Student: An arginine sits on a loop between a helix and a strand of the target, with two acidic antibody side chains reaching for it. The target is an archaeal molybdopterin synthase sulfur carrier subunit, and the binder is an antibody Fv.

The target sequence is: MPECVYQAAPPAQAMTSITVHVLAFGPAAERLGGRHHTKDVQQGTTAGALAVSLGLEDWLSMGMALAINGERVERDTVLGDGVELALLPPVSGG

The starting design is: VH: QVQLVQSGAEVKKPGASVKVSCKASGYTFTDDFIHWVRQAPGQGLEWMGYIDPEDGRTKYNEKFRGKATMTSDTSASTAYMELSSLRSDDTAVYYCARNGDDAFGWGYWGQGTTVTVSS VL: DIVMTQSPSTLSASVGDRVTITCKASQDILSNLAWYQQKPGKAPKLLISDASRLASGVPSRFSGSGSGTEFTLTISSLQPDDFATYFCQQNYDGSRTFGQGTKLEIK

Structure prediction before any mutation:
């Protein structure tokens, strides 16, 4: 049985945070009180999990799109340090 | 480098109006919202609303709907907040603020504009 | 509106003390909480965002913790420059409410 060794140092890798830049559009910007935001999340956090941490889970369920550096991604996409995550709420039918 | 510079202190009589300005520099003015905050003497901070300079859209705290009017002039990189039908309890310091580099925090504030309403 | 309640309203302390200020939200706001410092005649200065993220240029003796409905601001070793009023602010929904403030006074 391989041993999972608990090491007192360095726990930094298990606690590593990354910085994600959030760009909110339309109703998302209104909800968040601005377009440009910065959020620190744990390494391995997905785009969807970040949106949930902002209180936007219902918006994902209703079809809010997510994009990283201009390219649409799925909610289970893992975020990289320093990326820009765009929150693109669905267009309201006229 | 980002700076919000507000207009100077005002003394007004009840029934008058006042227009406070907030001139932005160090960034593209239309990139983000300008929020307005009130602080009555010896009191806490109250969010009044925001303007989005890109399209002029506003949202008001319901307490200030009809009292405050927020506008902007993109050619001057300046946001305005006008208070109408002034009463003595409108005496306060009024701040403009913008999101900073930090998530959900307002890292950039104007220096405040004191509005005093007295007879 | 989400009501933010700070305690205590006034705190007397000495240089070198460890102080803790509490902010309670009337509903779950996840980690969507900021702390500000304000000195007389000055605009508020952002200290902490996202419950625990230290703003640029803020001394490391300041720290924030908490999630959900209860949050704390801690100053580990109080300095003369830290005597001020402190506000929490929720930024979870569109109403952006502040706590009533905690005045930190020299003992």
């Amino acid at each position: 049985m391989p041993e999972c060794v608990y090491q007192a140092a360095p726990p930094a890798q298990a606690m590593t945070s990354i910085t994600v830049h959030v760009l909110a559009f339309g109703p998302a910007a209104e909800r968040l009180g601005g377009r440009h935001h910065t959020k620190d999340v744990q390494q391995g956090t997905t785009a969807g999990a970040l949106a949930v941490s902002l209180g936007l889970e219902d918006w994902l369920s209703m079809g809010m799109a997510l994009a990283i550096n201009g390219e649409r991604v799925e909610r289970d996409t893992v975020l990289g340090d320093g990326v820009e995550l765009a929150l693109l709420p669905p267009v309201s039918g006229g | 480098q980002v700076q919000l510079v507000q207009s100077g202190a005002e003394v007004k009589k009840p029934g008058a109006s006042v227009k406070v300005s907030c001139k932005a520099s160090g960034y593209t003015f239309t990139d983000d919202f300008i929020h307005w905050v009130r602080q009555a003497p010896g009191q806490g901070l109250e969010w009044m609303g925001y303007i989005d300079p890109e399209d002029g859209r506003t949202k008001y705290n319901e307490k200030f709907r009809g009292k405050a009017t927020m506008t902007s002039d993109t050619s001057a990189s300046t946001a305005y907040m006008e208070l109408s039908s002034l009463r003595s309890d409108d005496t306060a310091v009024y701040y403009c603020a913008r999101n900073g580099d930090d998530a959900f925090g307002w890292g950039y504030w104007g220096q405040g504009t004191t509005v005093t309403v007295s007879s | 509106d989400i009501v933010m309640t700070q305690s205590p309203s006034t705190l007397s302390a000495s240089v070198g003390d460890r102080v803790t200020i509490t902010c309670k939200a009337s509903q779950d706001i996840l980690s969507n909480l900021a702390w500000y410092q304000q000195k007389p005649g000055k605009a508020p200065k952002l200290l902490i965002s996202d419950a625990s993220r230290l703003a640029s240029g803020v001394p490391s003796r300041f720290s924030g913790s908490g999630s959900g409905t209860e949050f704390t601001l801690t100053i580990s070793s109080l300095q003369p420059d830290d005597f001020a009023t402190y506000f929490c602010q929720q930024n979870y929904d569109g109403s952006r409410t502040f706590g009533q403030g905690t005045k930190l006074e020299i003992k």

How should I picture the complex?

Tutor: That arginine is R35. VH covers its loop and much of the strand from H36 to D40, while VL meets the end of that strand and the helical residues R31, L32 and S53. Binder residues carry a VH or VL label, unlabelled ones belong to the target, and numbering is sequential along each chain. All structures and binding changes here come from computer predictions, with nothing measured in a laboratory.

Student: What does VH F104D, in CDR-H3, do?

Tutor: It is predicted to bind better and becomes the baseline. The phenylalanine lies against L32, H37 and L54. Aspartate gives up the leucines but hydrogen bonds to H37 and forms a salt bridge with K39, while VL Y92 gains contact with R31. A polar partner for the histidine and lysine seems worth more than the lost hydrophobic packing.

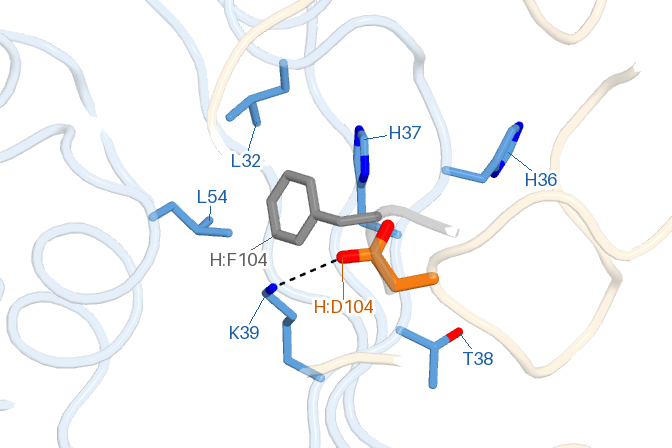
VH F104D near L32, H37, K39 and L54, with the old side chain gray, the new one orange and target residues blue. In every panel, a dashed line is a polar contact in that particular model; the discussion ignores those that don't recur across predictions.

Student: And VH Y50Q/D104N together with VL R53H?

Tutor: Predicted binding improves, so all three mutations enter the baseline. VH Q50 hydrogen bonds to the E30 backbone as the tyrosine does. VH N104 keeps the bond to H37 without the K39 salt bridge, and VL H53 replaces a salt bridge to D40 with a hydrogen bond. Elsewhere, VH N99 gains a bond to H37, and contacts with R31 rearrange. These exchanges don't clearly explain the gain, and no single mutation can take the credit.

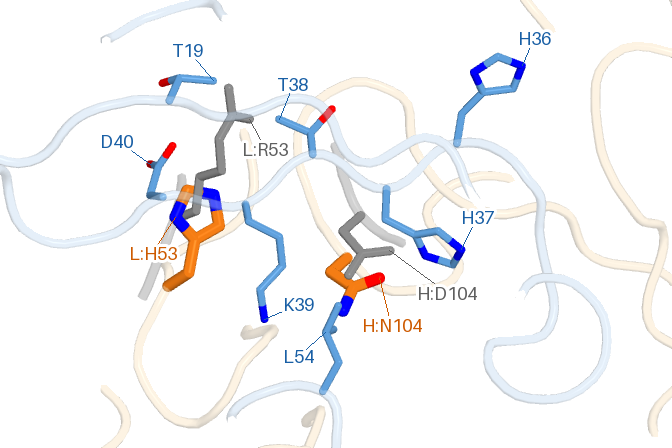
VH D104N and VL R53H beside the target's H37, K39 and D40.

Student: What about lengthening an acid in CDR-H1, with VH D31E?

Tutor: The prediction is essentially unchanged, and the baseline stays. Both residues bond to R35 and H36 through their own backbone, so an extra side-chain carbon probably matters little.

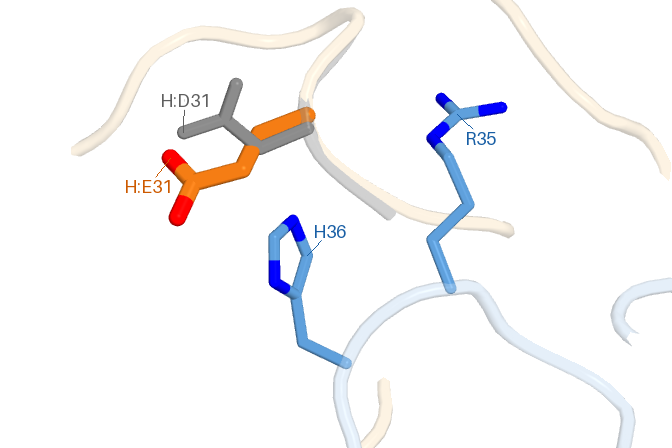
VH D31E with R35 and H36 of the target.

Student: How does VH Q50Y/W106Y with VL S95P fare?

Tutor: It is predicted to bind about as well as the baseline and isn't kept. VH Y50 retains the bond to the E30 backbone and adds packing against E30 and G33. VH 106 and VL 95 make no lasting target contact before or after. VL D93 also gains a salt bridge to R31, so added contacts need not mean a better design.

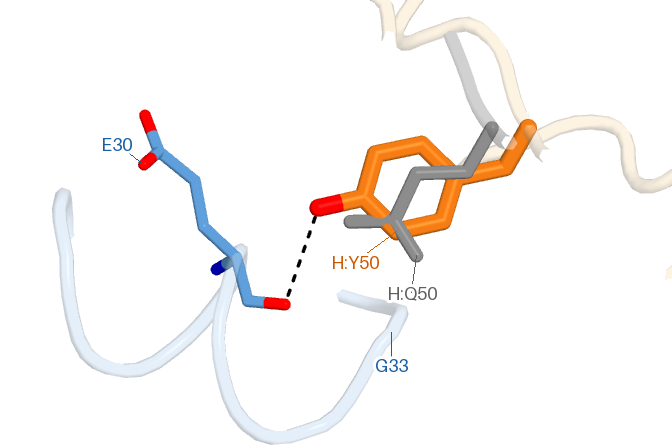
VH Q50Y next to the target's E30 and G33.

Student: Suppose CDR-L1 takes a charge, through VL L30E?

Tutor: Predicted binding stays level, and leucine remains. Either side chain rests against S53. Farther off, VH D31 and VH D32 lose bonds to H36, while VH K59 and VH N99 gain bonds to the target backbone, changes that may offset each other.

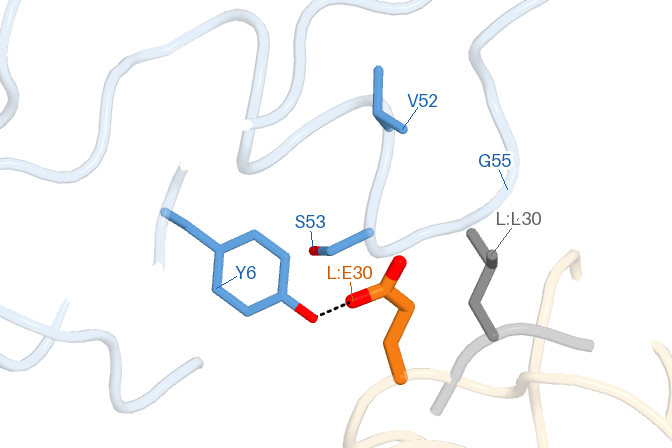
VL L30E near V52, S53 and G55 of the target.

Student: What happens with VH N104D/VL G94Q?

Tutor: This mutant is predicted to bind better, and it is the new baseline. Aspartate restores the K39 salt bridge while still bonding to H37. In CDR-L3, glutamine packs against R31, which glycine only grazes, and VL N91 takes over from VL R96 in bonding to the L32 backbone. Either mutation could contribute, since both add a plausible contact.

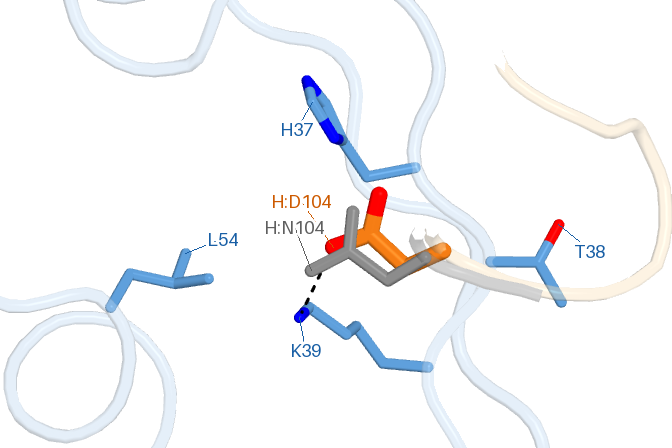
VH N104D among the target's H37, T38, K39 and L54.

Student: And removing a charge in CDR-H2, with VH E54Q?

Tutor: No real change in binding is predicted, so glutamate stays. Although it pairs with R35 in the starting design, it hardly reaches that arginine in the baseline. Glutamine packs against R35 and hydrogen bonds to it, with no evident benefit.

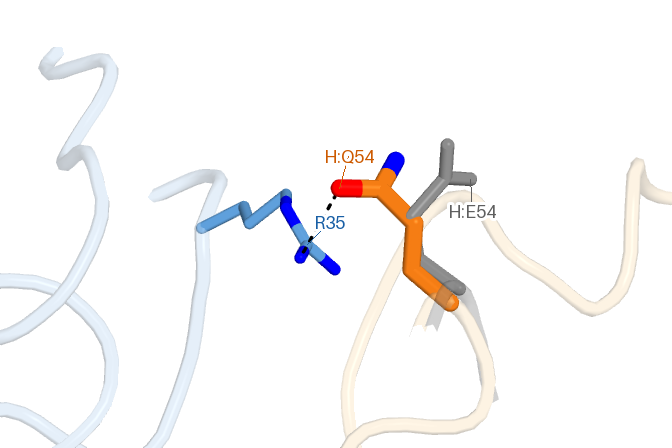
VH E54Q beside the target's R35.

Student: What does VL D50F do in CDR-L2?

Tutor: It is predicted to bind worse. The aspartate both touches K39 and pairs with its charge, whereas phenylalanine only touches it. The bond from VH N99 to H37 goes too. The likely cost is leaving the lysine's positive charge with one less partner.

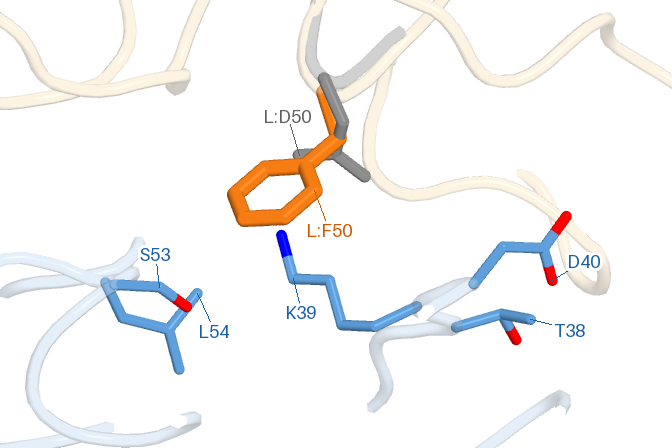
VL D50F with K39 and nearby T38, D40, S53 and L54.

Student: How about VH D52Y/D101N?

Tutor: Binding is predicted to be far worse. Tyrosine leans on R35 where VH D52 makes a salt bridge, and CDR-H1 loses hydrogen bonds to R35 and H36. VH N101 preserves the backbone bond to T38. That points toward VH 52 as the cause, though the two mutations aren't separated.

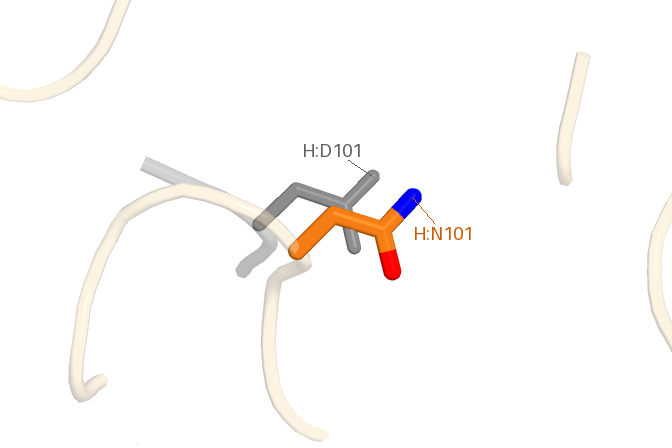
VH D101N, with no target residue close enough to be drawn.

Student: And VL D50P/Y92E?

Tutor: This pair is also predicted to bind far worse. Proline loses the K39 salt bridge and merely brushes T38. VL Y92 bonds to R31 through its backbone and lies against G55, but glutamate makes only glancing contact there. VH N99 loses its bond to H37 as well. Disturbing two VL loops at once may explain the size of the drop.

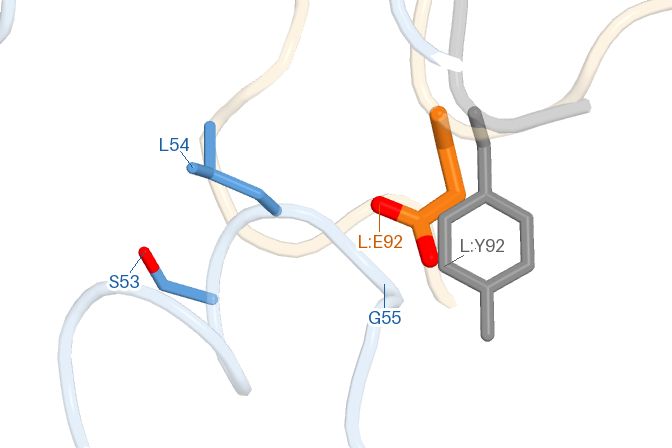
VL Y92E near the target's S53, L54 and G55.

Student: What comes of VH A103Y/VL N32T?

Tutor: Worse predicted binding, so the baseline holds. Tyrosine reaches T38 and hydrogen bonds to D40, where alanine scarcely meets the target. However, threonine loses the bond that VL N32 makes to the S53 backbone, and VH contacts with H36, H37 and K39 thin out. The losses apparently outweigh the new contacts.

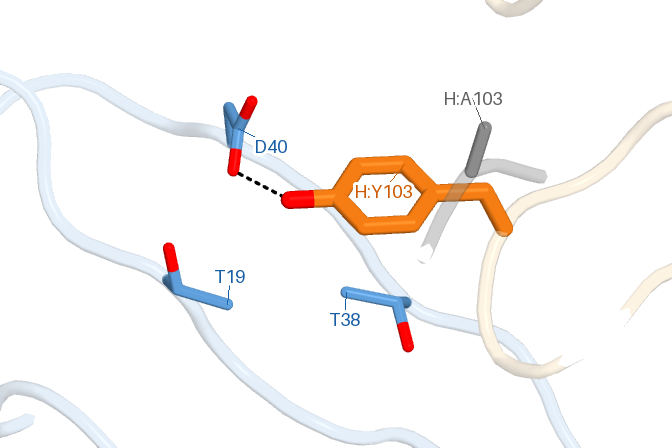
VH A103Y with T19, T38 and D40 of the target.

Student: Where does VH D32Q/T58N land?

Tutor: Far below the baseline in predicted binding. VH D32 fits against G34, R35 and H36 and bonds to the backbone of the latter two. Glutamine keeps little of this, and VH D31 and VH N99 lose bonds to the strand. VH 58 only skims E30 either way, so I suspect the loss of the short carboxylate, which is well suited to accepting backbone hydrogen bonds.

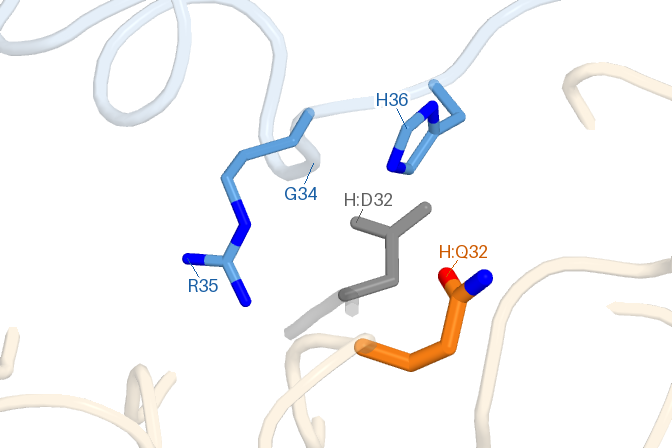
VH D32Q beside the target's G34, R35 and H36.

Student: What about VH D104F/VL Q94S?

Tutor: The mutant is predicted to bind worse. Phenylalanine packs against H37, K39 and L54 but supplies neither the hydrogen bond nor the salt bridge, and serine barely reaches R31. This agrees with the earlier comparison of phenylalanine and aspartate, although serine may share the blame.

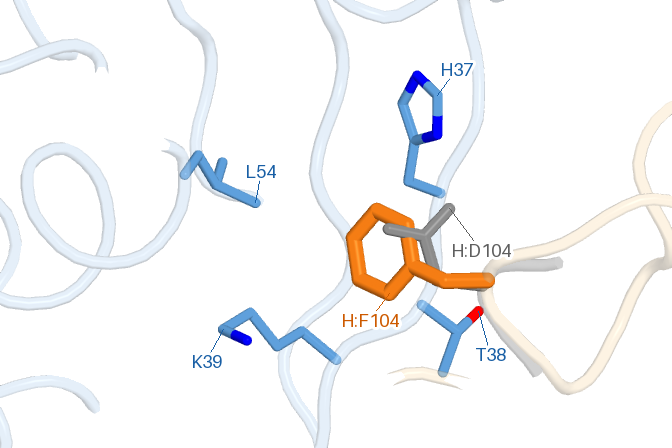
VH D104F among H37, T38, K39 and L54 of the target.

Student: And VL L30Q/R96L?

Tutor: Here too the prediction is worse binding. Glutamine keeps the contact with S53, but leucine cannot replace the hydrogen bonds from VL R96 to the backbone of E30 and R31. The bonds from VL N91 to L32 and VH N99 to H37 also disappear. Since VL 30 tolerates glutamate, losing the arginine is the likelier cause.

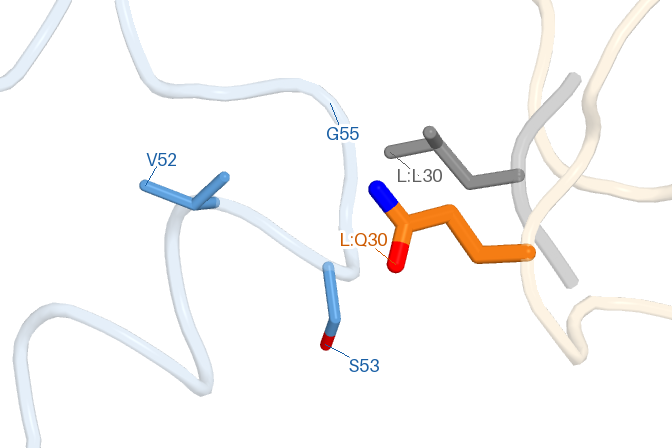
VL L30Q near the target's V52, S53 and G55.

Student: How does VH F33P with VL N32G/D50T turn out?

Tutor: It is predicted to bind far worse, and its placement on the target is too uncertain to read new contacts from. In the baseline, VH F33 covers A29, E30, G33 and G34, VL N32 bonds to S53, and VL D50 pairs with K39. All three side chains are replaced together, so their shares of the damage are unknown.

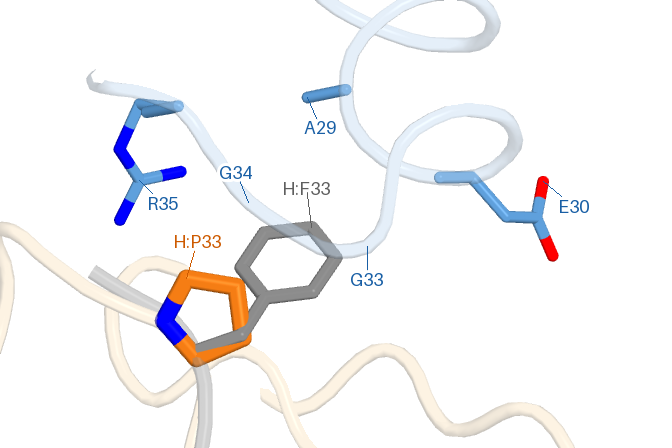
VH F33P, laid onto the baseline's pose, with A29, E30, G33, G34 and R35.

Student: What if a side chain is simply removed, as in VL D50G?

Tutor: Predicted binding gets worse. Glycine makes no lasting target contact, so the K39 salt bridge is gone, and VH N99 again loses H37. With no bulk added, this suggests that the aspartate's own interaction matters.

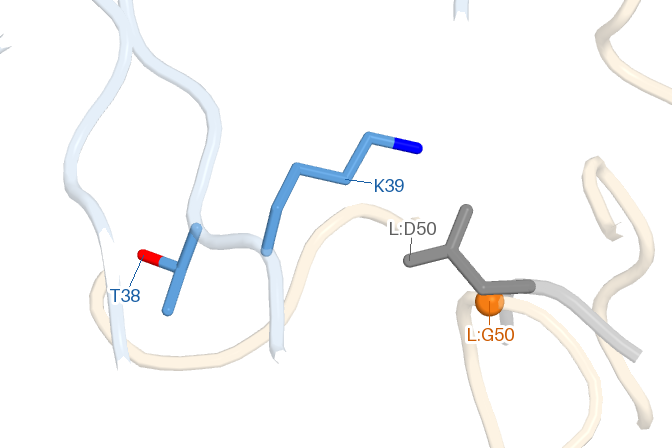
VL D50G beside the target's T38 and K39.

Student: And a large ring there, VL D50W?

Tutor: That is predicted to bind far worse, and aspartate stays. Tryptophan touches K39, S53 and L54 and even bonds to the D40 backbone. Yet the salt bridge is lost, along with VH contacts to H36 and H37. Its bulk may unsettle the neighbouring fit on top of removing the charge.

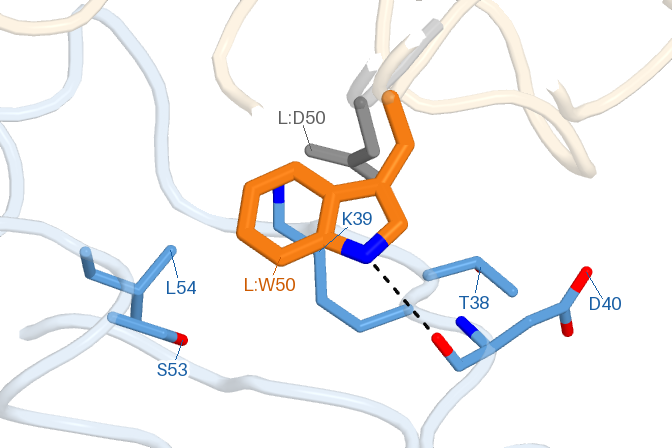
VL D50W with the target's K39, D40, S53 and L54.

Student: What does VH D31Q do?

Tutor: It is predicted to bind about the same and isn't carried forward. The backbone bonds to R35 and H36 persist, as they do with glutamate, so this position doesn't appear to need a charge.

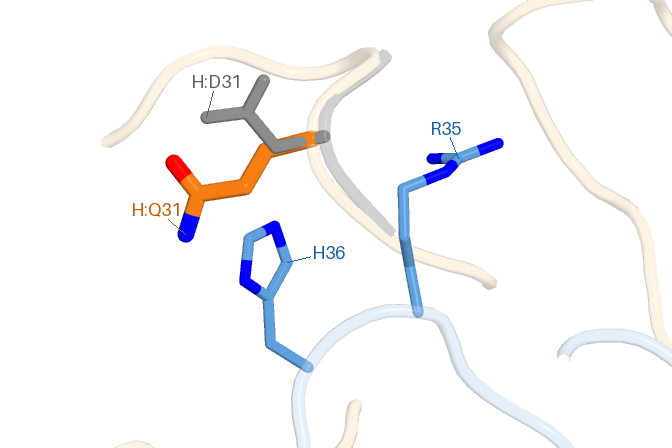
VH D31Q next to R35 and H36 of the target.

Student: Which design comes out best overall?

Tutor: The one carrying VH Y50Q/F104D and VL R53H/G94Q. It is predicted to bind far better than the start, with a confidently modelled interface.

Its sequence is: VH: QVQLVQSGAEVKKPGASVKVSCKASGYTFTDDFIHWVRQAPGQGLEWMGQIDPEDGRTKYNEKFRGKATMTSDTSASTAYMELSSLRSDDTAVYYCARNGDDADGWGYWGQGTTVTVSS VL: DIVMTQSPSTLSASVGDRVTITCKASQDILSNLAWYQQKPGKAPKLLISDASHLASGVPSRFSGSGSGTEFTLTISSLQPDDFATYFCQQNYDQSRTFGQGTKLEIK

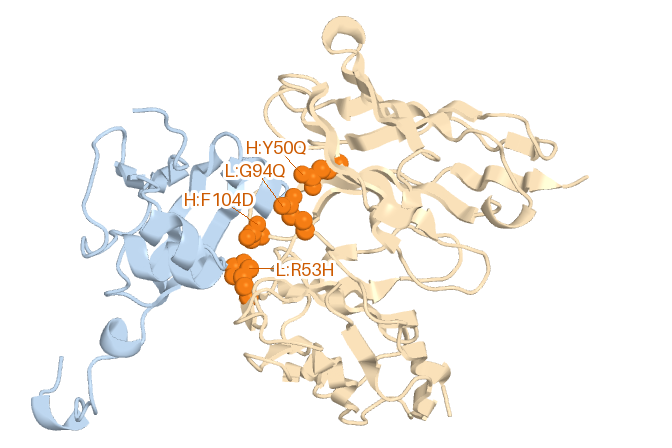
The whole final complex, with the target pale blue, the binder pale orange and side chains that differ from the start as orange spheres.

Student: So what does this target want from a binder?

Tutor: The predictions favor short acidic side chains around its loop and strand. The clearest cases are VL D50 facing K39 and VH D104 facing H37 and K39, though asparagine also serves at VH 104. Combined mutants suggest keeping VH D52 for the charge of R35 and VH D32 for the backbone of R35 and H36. With the same caution, they favor hydrogen bond donors at VL N32 and VL R96, and aromatic rings at VH F33 and VL Y92, where target glycines allow a close approach.

VH 31, VH 54 and VL 30 tolerate the substitutions tried. What the predictions discourage is trading the charge pairs at VL 50, VH 52 or VH 104 for aromatic packing, or giving up the side chains that hold the target's backbone, even when new contacts appear in return.